Reading a nanobody interface, mutation by mutation

The target, a Trp operon repressor family protein from Bacillaceae: MMCCTKNKSFFEFSSEWGIYVDKKQANREQLFQAVLSLQTLEECIDFLTDLCTVQELAALEQRMEVARLLMNGHTYEMIEAETNARSTTISRVRKCLAKEQSGFQLAFDRLQKAERSQAH

The starting nanobody: QVQLQESGGGLVQPGGSLRLSCAASGRTISRYIVSWFRQAPGKEREFVATAFLSDGETFYADSVQGRFTVSRDNAKNTVYLQMNSLKPEDTAVYYCAIWGFFPGSSSTRYWGQGTQVTVSS

This is the structural model for those sequences.
Amino acid sequence: MMCCTKNKSFFEFSSEWGIYVDKKQANREQLFQAVLSLQTLEECIDFLTDLCTVQELAALEQRMEVARLLMNGHTYEMIEAETNARSTTISRVRKCLAKEQSGFQLAFDRLQKAERSQAH
Amino acid sequence: QVQLQESGGGLVQPGGSLRLSCAASGRTISRYIVSWFRQAPGKEREFVATAFLSDGETFYADSVQGRFTVSRDNAKNTVYLQMNSLKPEDTAVYYCAIWGFFPGSSSTRYWGQGTQVTVSS
């Protein structure tokens, strides 16, 4: 029947059933694996431009810029003026940055480290 | 570079109060994000509170909301954690951390060394 003695073995054994049980998770994994496969800025631009509407992409760009400005010490009023972001957007990004292990912090840390490696 | 030094820990009875200090040197902190974390023996480090020093916005973990308050003294380049109504489960080493873009550094986060808080009768 099923080998339930190991967590990994149970997951592997049920993977055939998982193909149809959780299509939402499979779709999510497909998207993120596609993102991980991108190797150049041009590839990222092409993929995201195809995937997103103009408005969706602009919203992602705005959230990323809000996070950057918060990390750079800008106040709420300065961020509103510079990005025209709604208050709910700024508040949401701020909450992400307030907590441990933010995805924004990870991304910016890696971008800053990559930038310094190139400068030297 | 920025260096952080926590102080103000100690032994206190349940219901008591302590004020922790996180003094920064090497850089003015008034534009950065400062957080407090704590770690009890055998447990993972957990978030306690965060302050966005540029405009004063603060966030607290549910377990400390209403009991702990973050404040700062810009002249002393120091952030404080006022801890009231302390409980035995608040016993931990408390750390401060600072986040942001630091000129001349590839890191976006620095940690203090920690200060012990013990709440016991």

The site is largely helical, with loops at target G73 to T75 and K99 to E100. The binder's CDR2 faces target L70, G73, T75, Y76 and the stretch from R94 to A98. CDR3 meets the region around target M71 and the helix from Q105 to R116, while the framework reaches target E100.

Residues are numbered sequentially along each chain, without an antibody numbering scheme, and every mutation is in the binder. All structures and binding outcomes here are computed, and none has been checked by experiment.

1. Should we expect D55->L, in CDR2, to leave binding intact or change it? Prediction: change it, much for the worse. D55 lies against target T75, hydrogen bonds to the backbone of Y76 and forms a salt bridge with R94. Leucine touches T75 and Y76 but can make neither polar bond, which probably explains the loss. Binder E57 takes over the salt bridge, apparently without compensating. The starting design remains the running best.

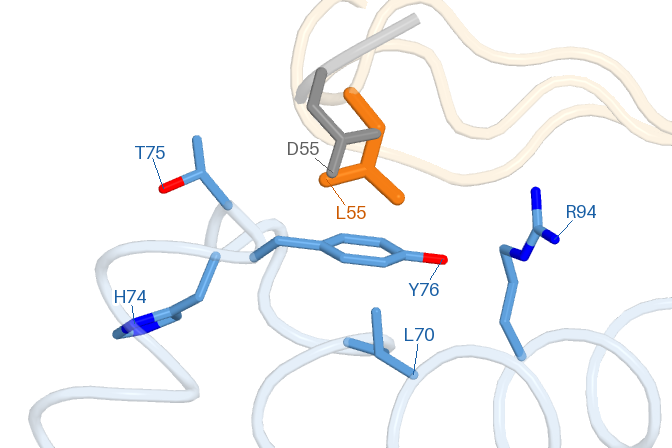
D55->L near target T75, Y76 and R94, with the old side chain gray, the new one orange and target residues blue. Each close-up shows one of several predicted models, with close polar atoms joined by dashes; the text counts only contacts that most of the models share.

2. Which better describes the CDR3 candidate W99->L, a stronger binder than the running best or a weaker one? Prediction: a stronger binder. Tryptophan rests against target Q105; leucine keeps that contact and adds M71. Binder I33, F37 and F47 gain contacts with target M71, K99 and A98, respectively, though binder R109 loses its hydrogen bond to Q105. The smaller side chain may let the surfaces settle closer together. W99->L is carried forward.

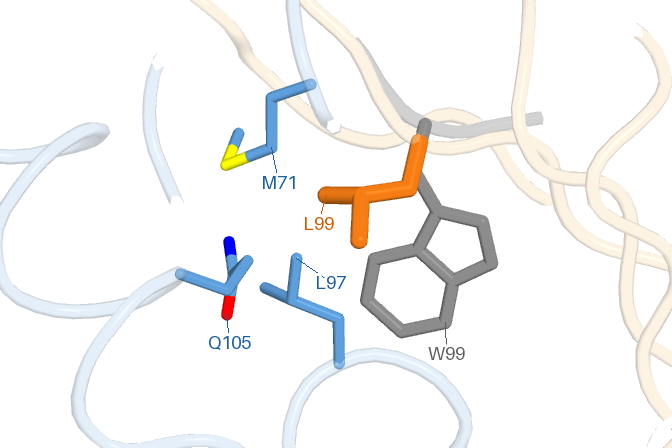
W99->L beside target M71, L97 and Q105.

3. Might T108->I, also in CDR3, bind more poorly? Prediction: yes, far more poorly. T108 touches target M71 and hydrogen bonds to Q105 and D109, with its backbone also bonding to D109. Isoleucine branches like threonine but lacks the hydroxyl, and the model finds no reliable way to dock this candidate. That hydroxyl probably helps anchor the loop, and T108 stays.

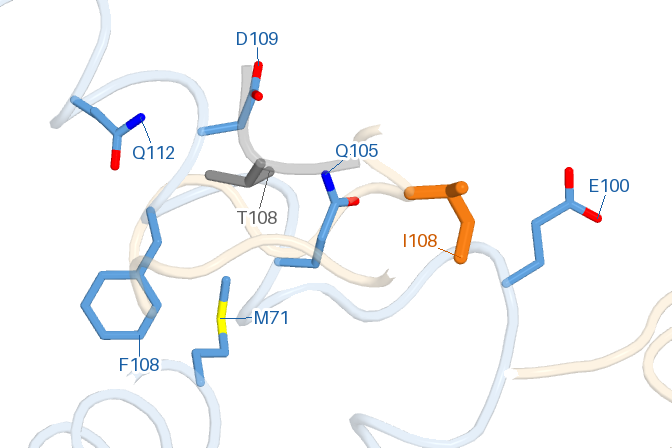
T108->I laid onto the earlier pose, near target M71, Q105 and D109.

4. Do D55->N, L99->T and S107->R together preserve binding or change it? Prediction: they weaken it greatly. No dependable complex emerges. Asparagine removes the charge that pairs with target R94, threonine offers less nonpolar surface to M71, and arginine adds bulk where serine only grazes target D109, Q112 and K113. Any of these could be responsible, and none is kept.

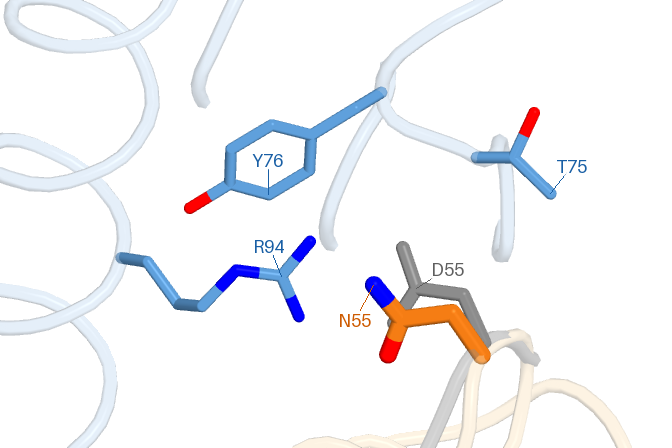
D55->N with target T75, Y76 and R94.

5. Is the CDR2 candidate S54->A a stronger or a weaker binder? Prediction: a stronger one. Both side chains sit against target G73, and serine makes no hydrogen bond to the target, so shedding its hydroxyl may suit this close approach. Yet binder F59 loses contact with target A98, and binder S106 with R116, so the contacts do not really explain the gain. S54->A joins W99->L in the running best.

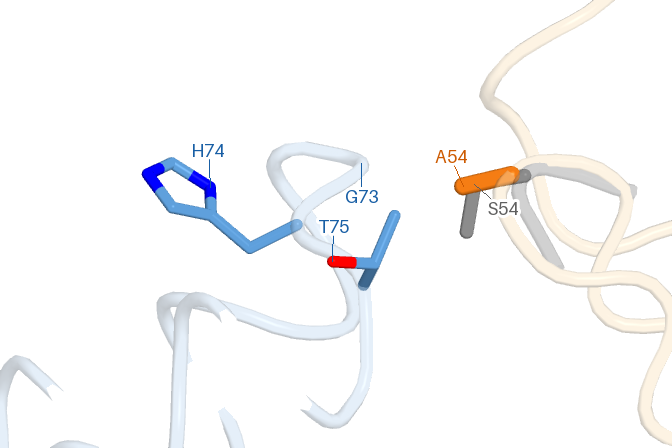
S54->A beside target G73, H74 and T75.

6. Might R31->F, F52->E and D55->I, taken together, bind more poorly? Prediction: yes, by a wide margin. The candidate cannot be placed with confidence. R31, in CDR1, only brushes target N72 and G73, but F52 covers L70 and R94, and glutamate would bring charge to that partly greasy patch. Isoleucine also gives up the polar bonds of D55. The effects cannot be separated, and the set is dropped.

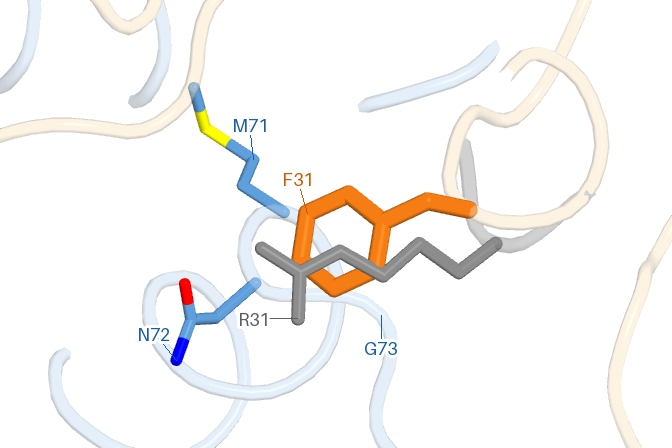
R31->F laid onto the earlier pose, near target M71, N72 and G73.

7. Should S105->E, in CDR3, alter binding or leave it intact? Prediction: leave it intact. Binder S105 hydrogen bonds to target Q112 through its backbone, and glutamate does the same. The new charge forms no salt bridge with nearby target R116, so the side chain seems to matter little. The running best keeps serine.

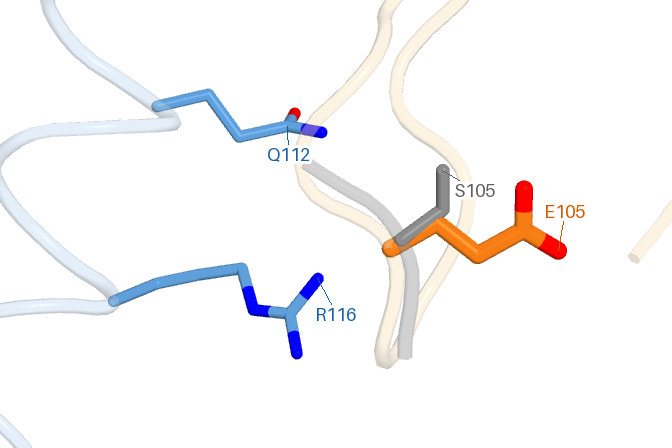
S105->E with target Q112 and R116.

8. Does combining F52->D, L99->H and F101->W give a stronger binder or a weaker one? Prediction: a much weaker one. The original residues form a hydrophobic core against target L70, M71, L97 and F108. The candidate docks elsewhere: D52 pairs with target K24 and R28, H99 hydrogen bonds to D22, and W101 meets A26 and E29. Disrupting the core plausibly costs the original site, though no single mutation can be blamed. None is retained.

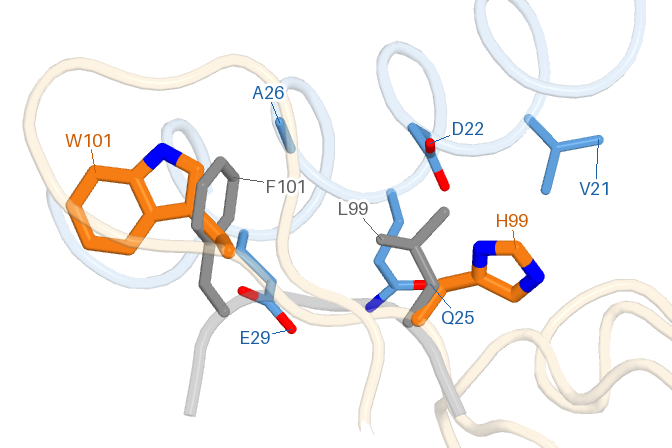
F101->W and L99->H near target V21, D22, Q25, A26 and E29, with the old binder laid onto the new pose.

9. Could D55->N, F59->I and F102->P together make binding poorer? Prediction: yes, much poorer. The model settles on no trustworthy arrangement. Position 55 again loses its charge, isoleucine replaces a ring lying against target R94 and K95, and proline constrains CDR3 where F102 just skims target Q112. The lost charge is a suspect but is not isolated here. The running best stands.

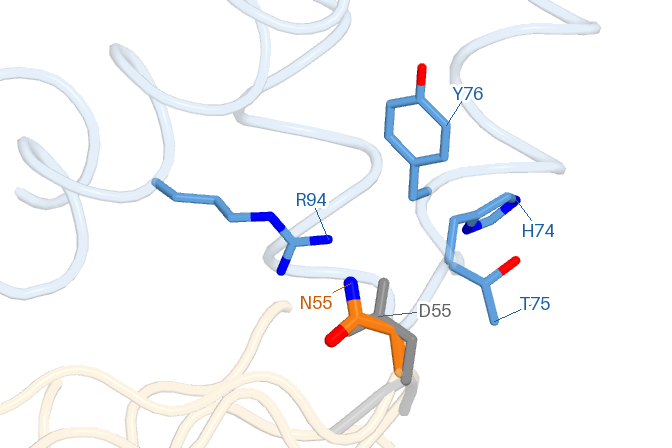
D55->N laid onto the earlier pose, near target T75, Y76 and R94.

10. Will R31->G alone change binding? Prediction: no, it stays about the same. Arginine has only glancing contact with target N72 and G73, and glycine still grazes G73. Elsewhere, binder F101 gains contact with target Q112 while binder S105 loses its backbone bond there. The arginine appears dispensable, but this candidate does not replace the running best.

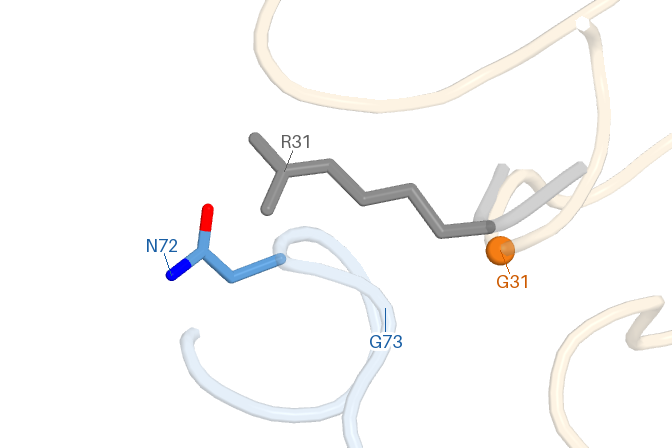
R31->G beside target N72 and G73.

11. Is D55->P better described as stronger or weaker than the running best? Prediction: far weaker. There is no credible docked structure to inspect. Proline cannot reproduce the side-chain bonds to target Y76 and R94, and its ring may also distort CDR2. Aspartate stays.

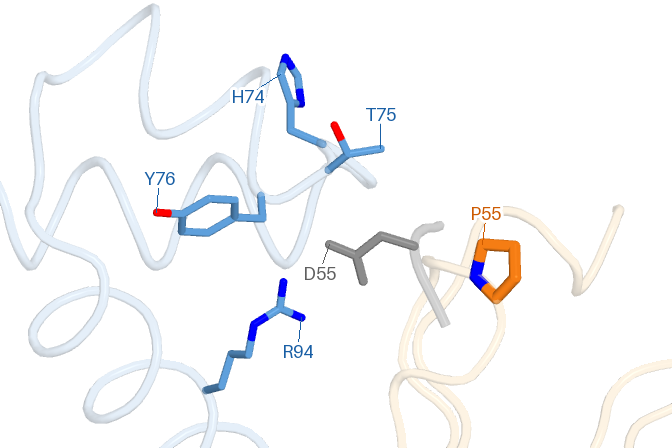
D55->P laid onto the earlier pose, near target T75, Y76 and R94.

12. Might D55->Y bind the target more poorly? Prediction: yes, far poorer binding is expected. Like leucine, tyrosine rests against target T75 and Y76 while binder E57 picks up the salt bridge to R94. Its hydroxyl does not restore the hydrogen bond to the Y76 backbone. This spot seems to need a short, negatively charged side chain, and D55 is retained.

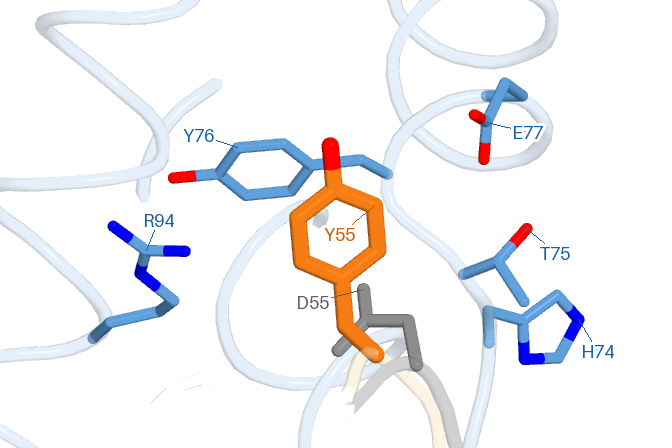
D55->Y among target H74, T75, Y76, E77 and R94.

13. Should we expect R31->K to shift binding either way? Prediction: it leaves binding essentially intact. Lysine keeps the positive charge and sits more firmly against target G73, and binder S105 gains a backbone hydrogen bond to target R116. Neither brings a clear benefit, consistent with position 31 being peripheral. The running best is unchanged.

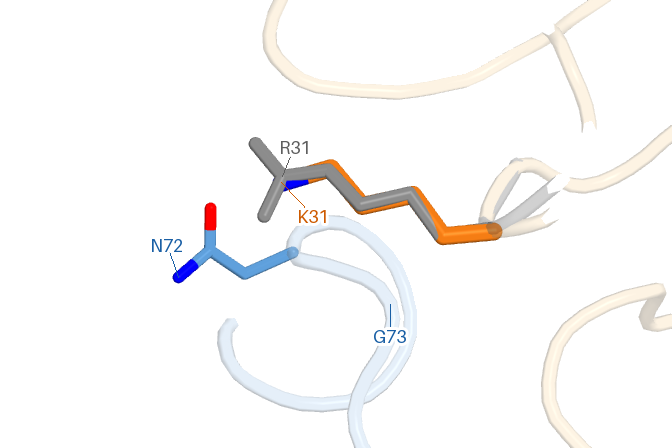
R31->K beside target N72 and G73.

14. Does F52->L, in CDR2, make a stronger binder or a weaker one? Prediction: a far weaker one. Phenylalanine spans target L70 and R94, and with leucine the docking becomes uncertain. Since leucine is also hydrophobic, greasiness alone seems insufficient; the broad, flat ring probably fills the space between the target's leucine and arginine. F52 stays.

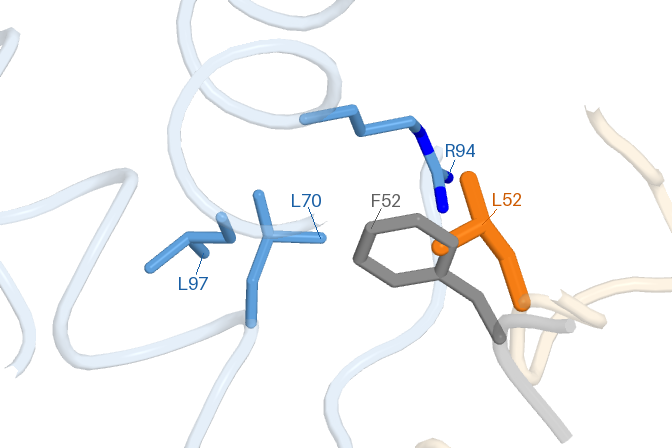
F52->L laid onto the earlier pose, near target L70, R94 and L97.

15. Might G104->I, in CDR3, weaken binding? Prediction: yes, severely. Glycine only just reaches target R116, whereas isoleucine makes a backbone hydrogen bond to it, and binder F59 regains target A98. However, binder I33, L99 and S106 lose their contacts with target M71, L97 and K113, respectively. Glycine may permit a loop shape that a branched residue disturbs, and it is kept.

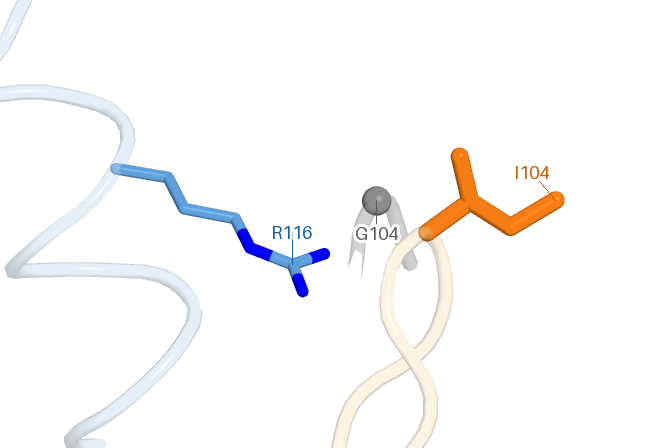
G104->I beside target R116.

16. Do S105->Y, S106->L and T108->Y together leave binding intact or change it? Prediction: change it, greatly for the worse. No convincing complex forms. Bulky side chains replace small polar ones along target Q105, D109, Q112 and K113. Losing the T108 hydrogen bonds could suffice, as the isoleucine candidate suggests, but crowding from the other mutations may contribute. All are discarded.

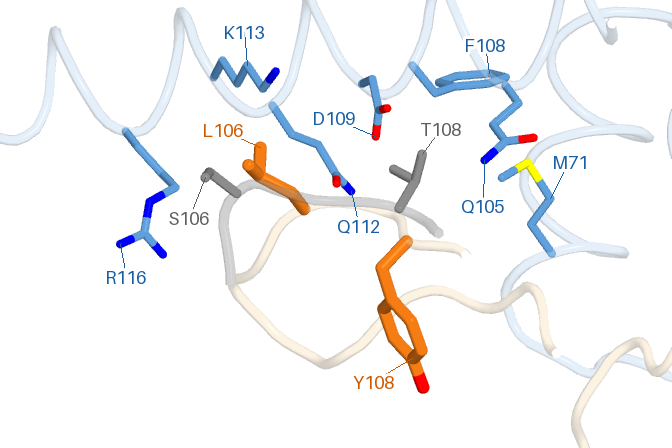
T108->Y and S106->L near target M71, Q105, D109, K113 and R116.

17. Which describes R31->G, Y32->F and F59->L together, a stronger binder or a weaker one? Prediction: a stronger binder. G31 still skims target G73, position 32 has no lasting target contact before or after, and L59 lies against target R94 and K95 as phenylalanine did. These contacts do not explain the gain. R31->G alone was neutral, which points toward the other mutations or the combination. All three enter the running best.

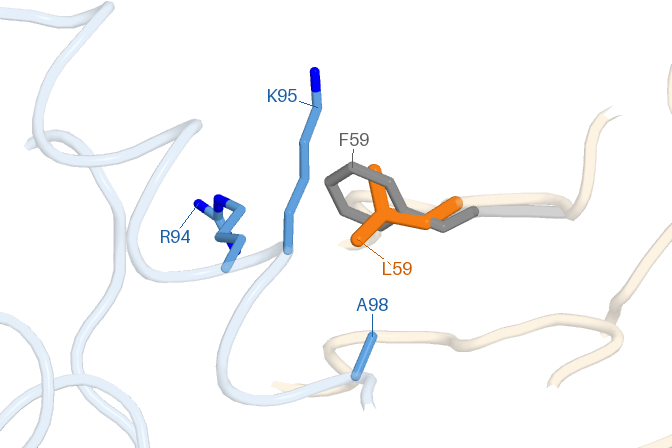
F59->L with target R94, K95 and A98.

18. Might G31->Y, A54->L and L99->V together bind more poorly? Prediction: yes, much more poorly. The model cannot seat this candidate reliably. Tyrosine and leucine add bulk near target G73, while valine shortens the side chain that reaches M71, L97 and Q105. Crowding, lost reach or both may be at fault, and the mutations are not kept.

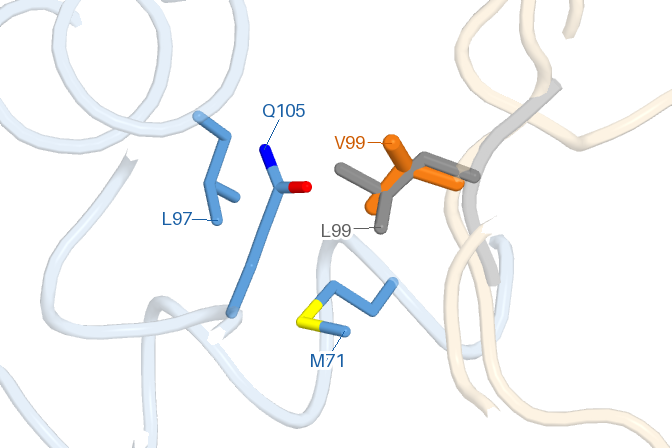
L99->V with target M71, L97 and Q105.

The best design overall is candidate 17, which carries R31->G, Y32->F, S54->A, F59->L and W99->L. It has a confidently modelled interface and is predicted to bind far better than the start.

Its sequence: QVQLQESGGGLVQPGGSLRLSCAASGRTISGFIVSWFRQAPGKEREFVATAFLADGETLYADSVQGRFTVSRDNAKNTVYLQMNSLKPEDTAVYYCAILGFFPGSSSTRYWGQGTQVTVSS

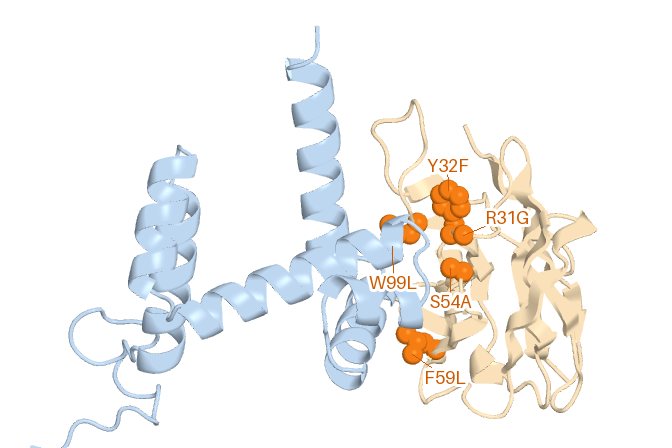
The final complex, with the target pale blue, the binder pale orange and side chains that differ from the start as orange spheres.

What does this target want from a binder? The predictions favor a hydrophobic core with precise polar anchors. In the core, they favor the F52 ring against target L70 and R94, and leucine over tryptophan at binder position 99, against target M71, L97 and Q105. Binder I33 and F101 also cover target M71, though neither is tested alone. The anchors are binder D55, whose carboxylate engages target R94 and the Y76 backbone, and binder T108, whose hydroxyl serves target Q105 and D109. Framework R45 adds a salt bridge to target E100.

Around these, the predictions favor alanine at binder position 54 and glycine at 104, accept leucine at 59, and leave some freedom at 31 and 105. They argue against removing the charge at 55, shrinking the ring at 52, or putting bulky hydrophobic side chains at 104 or 108.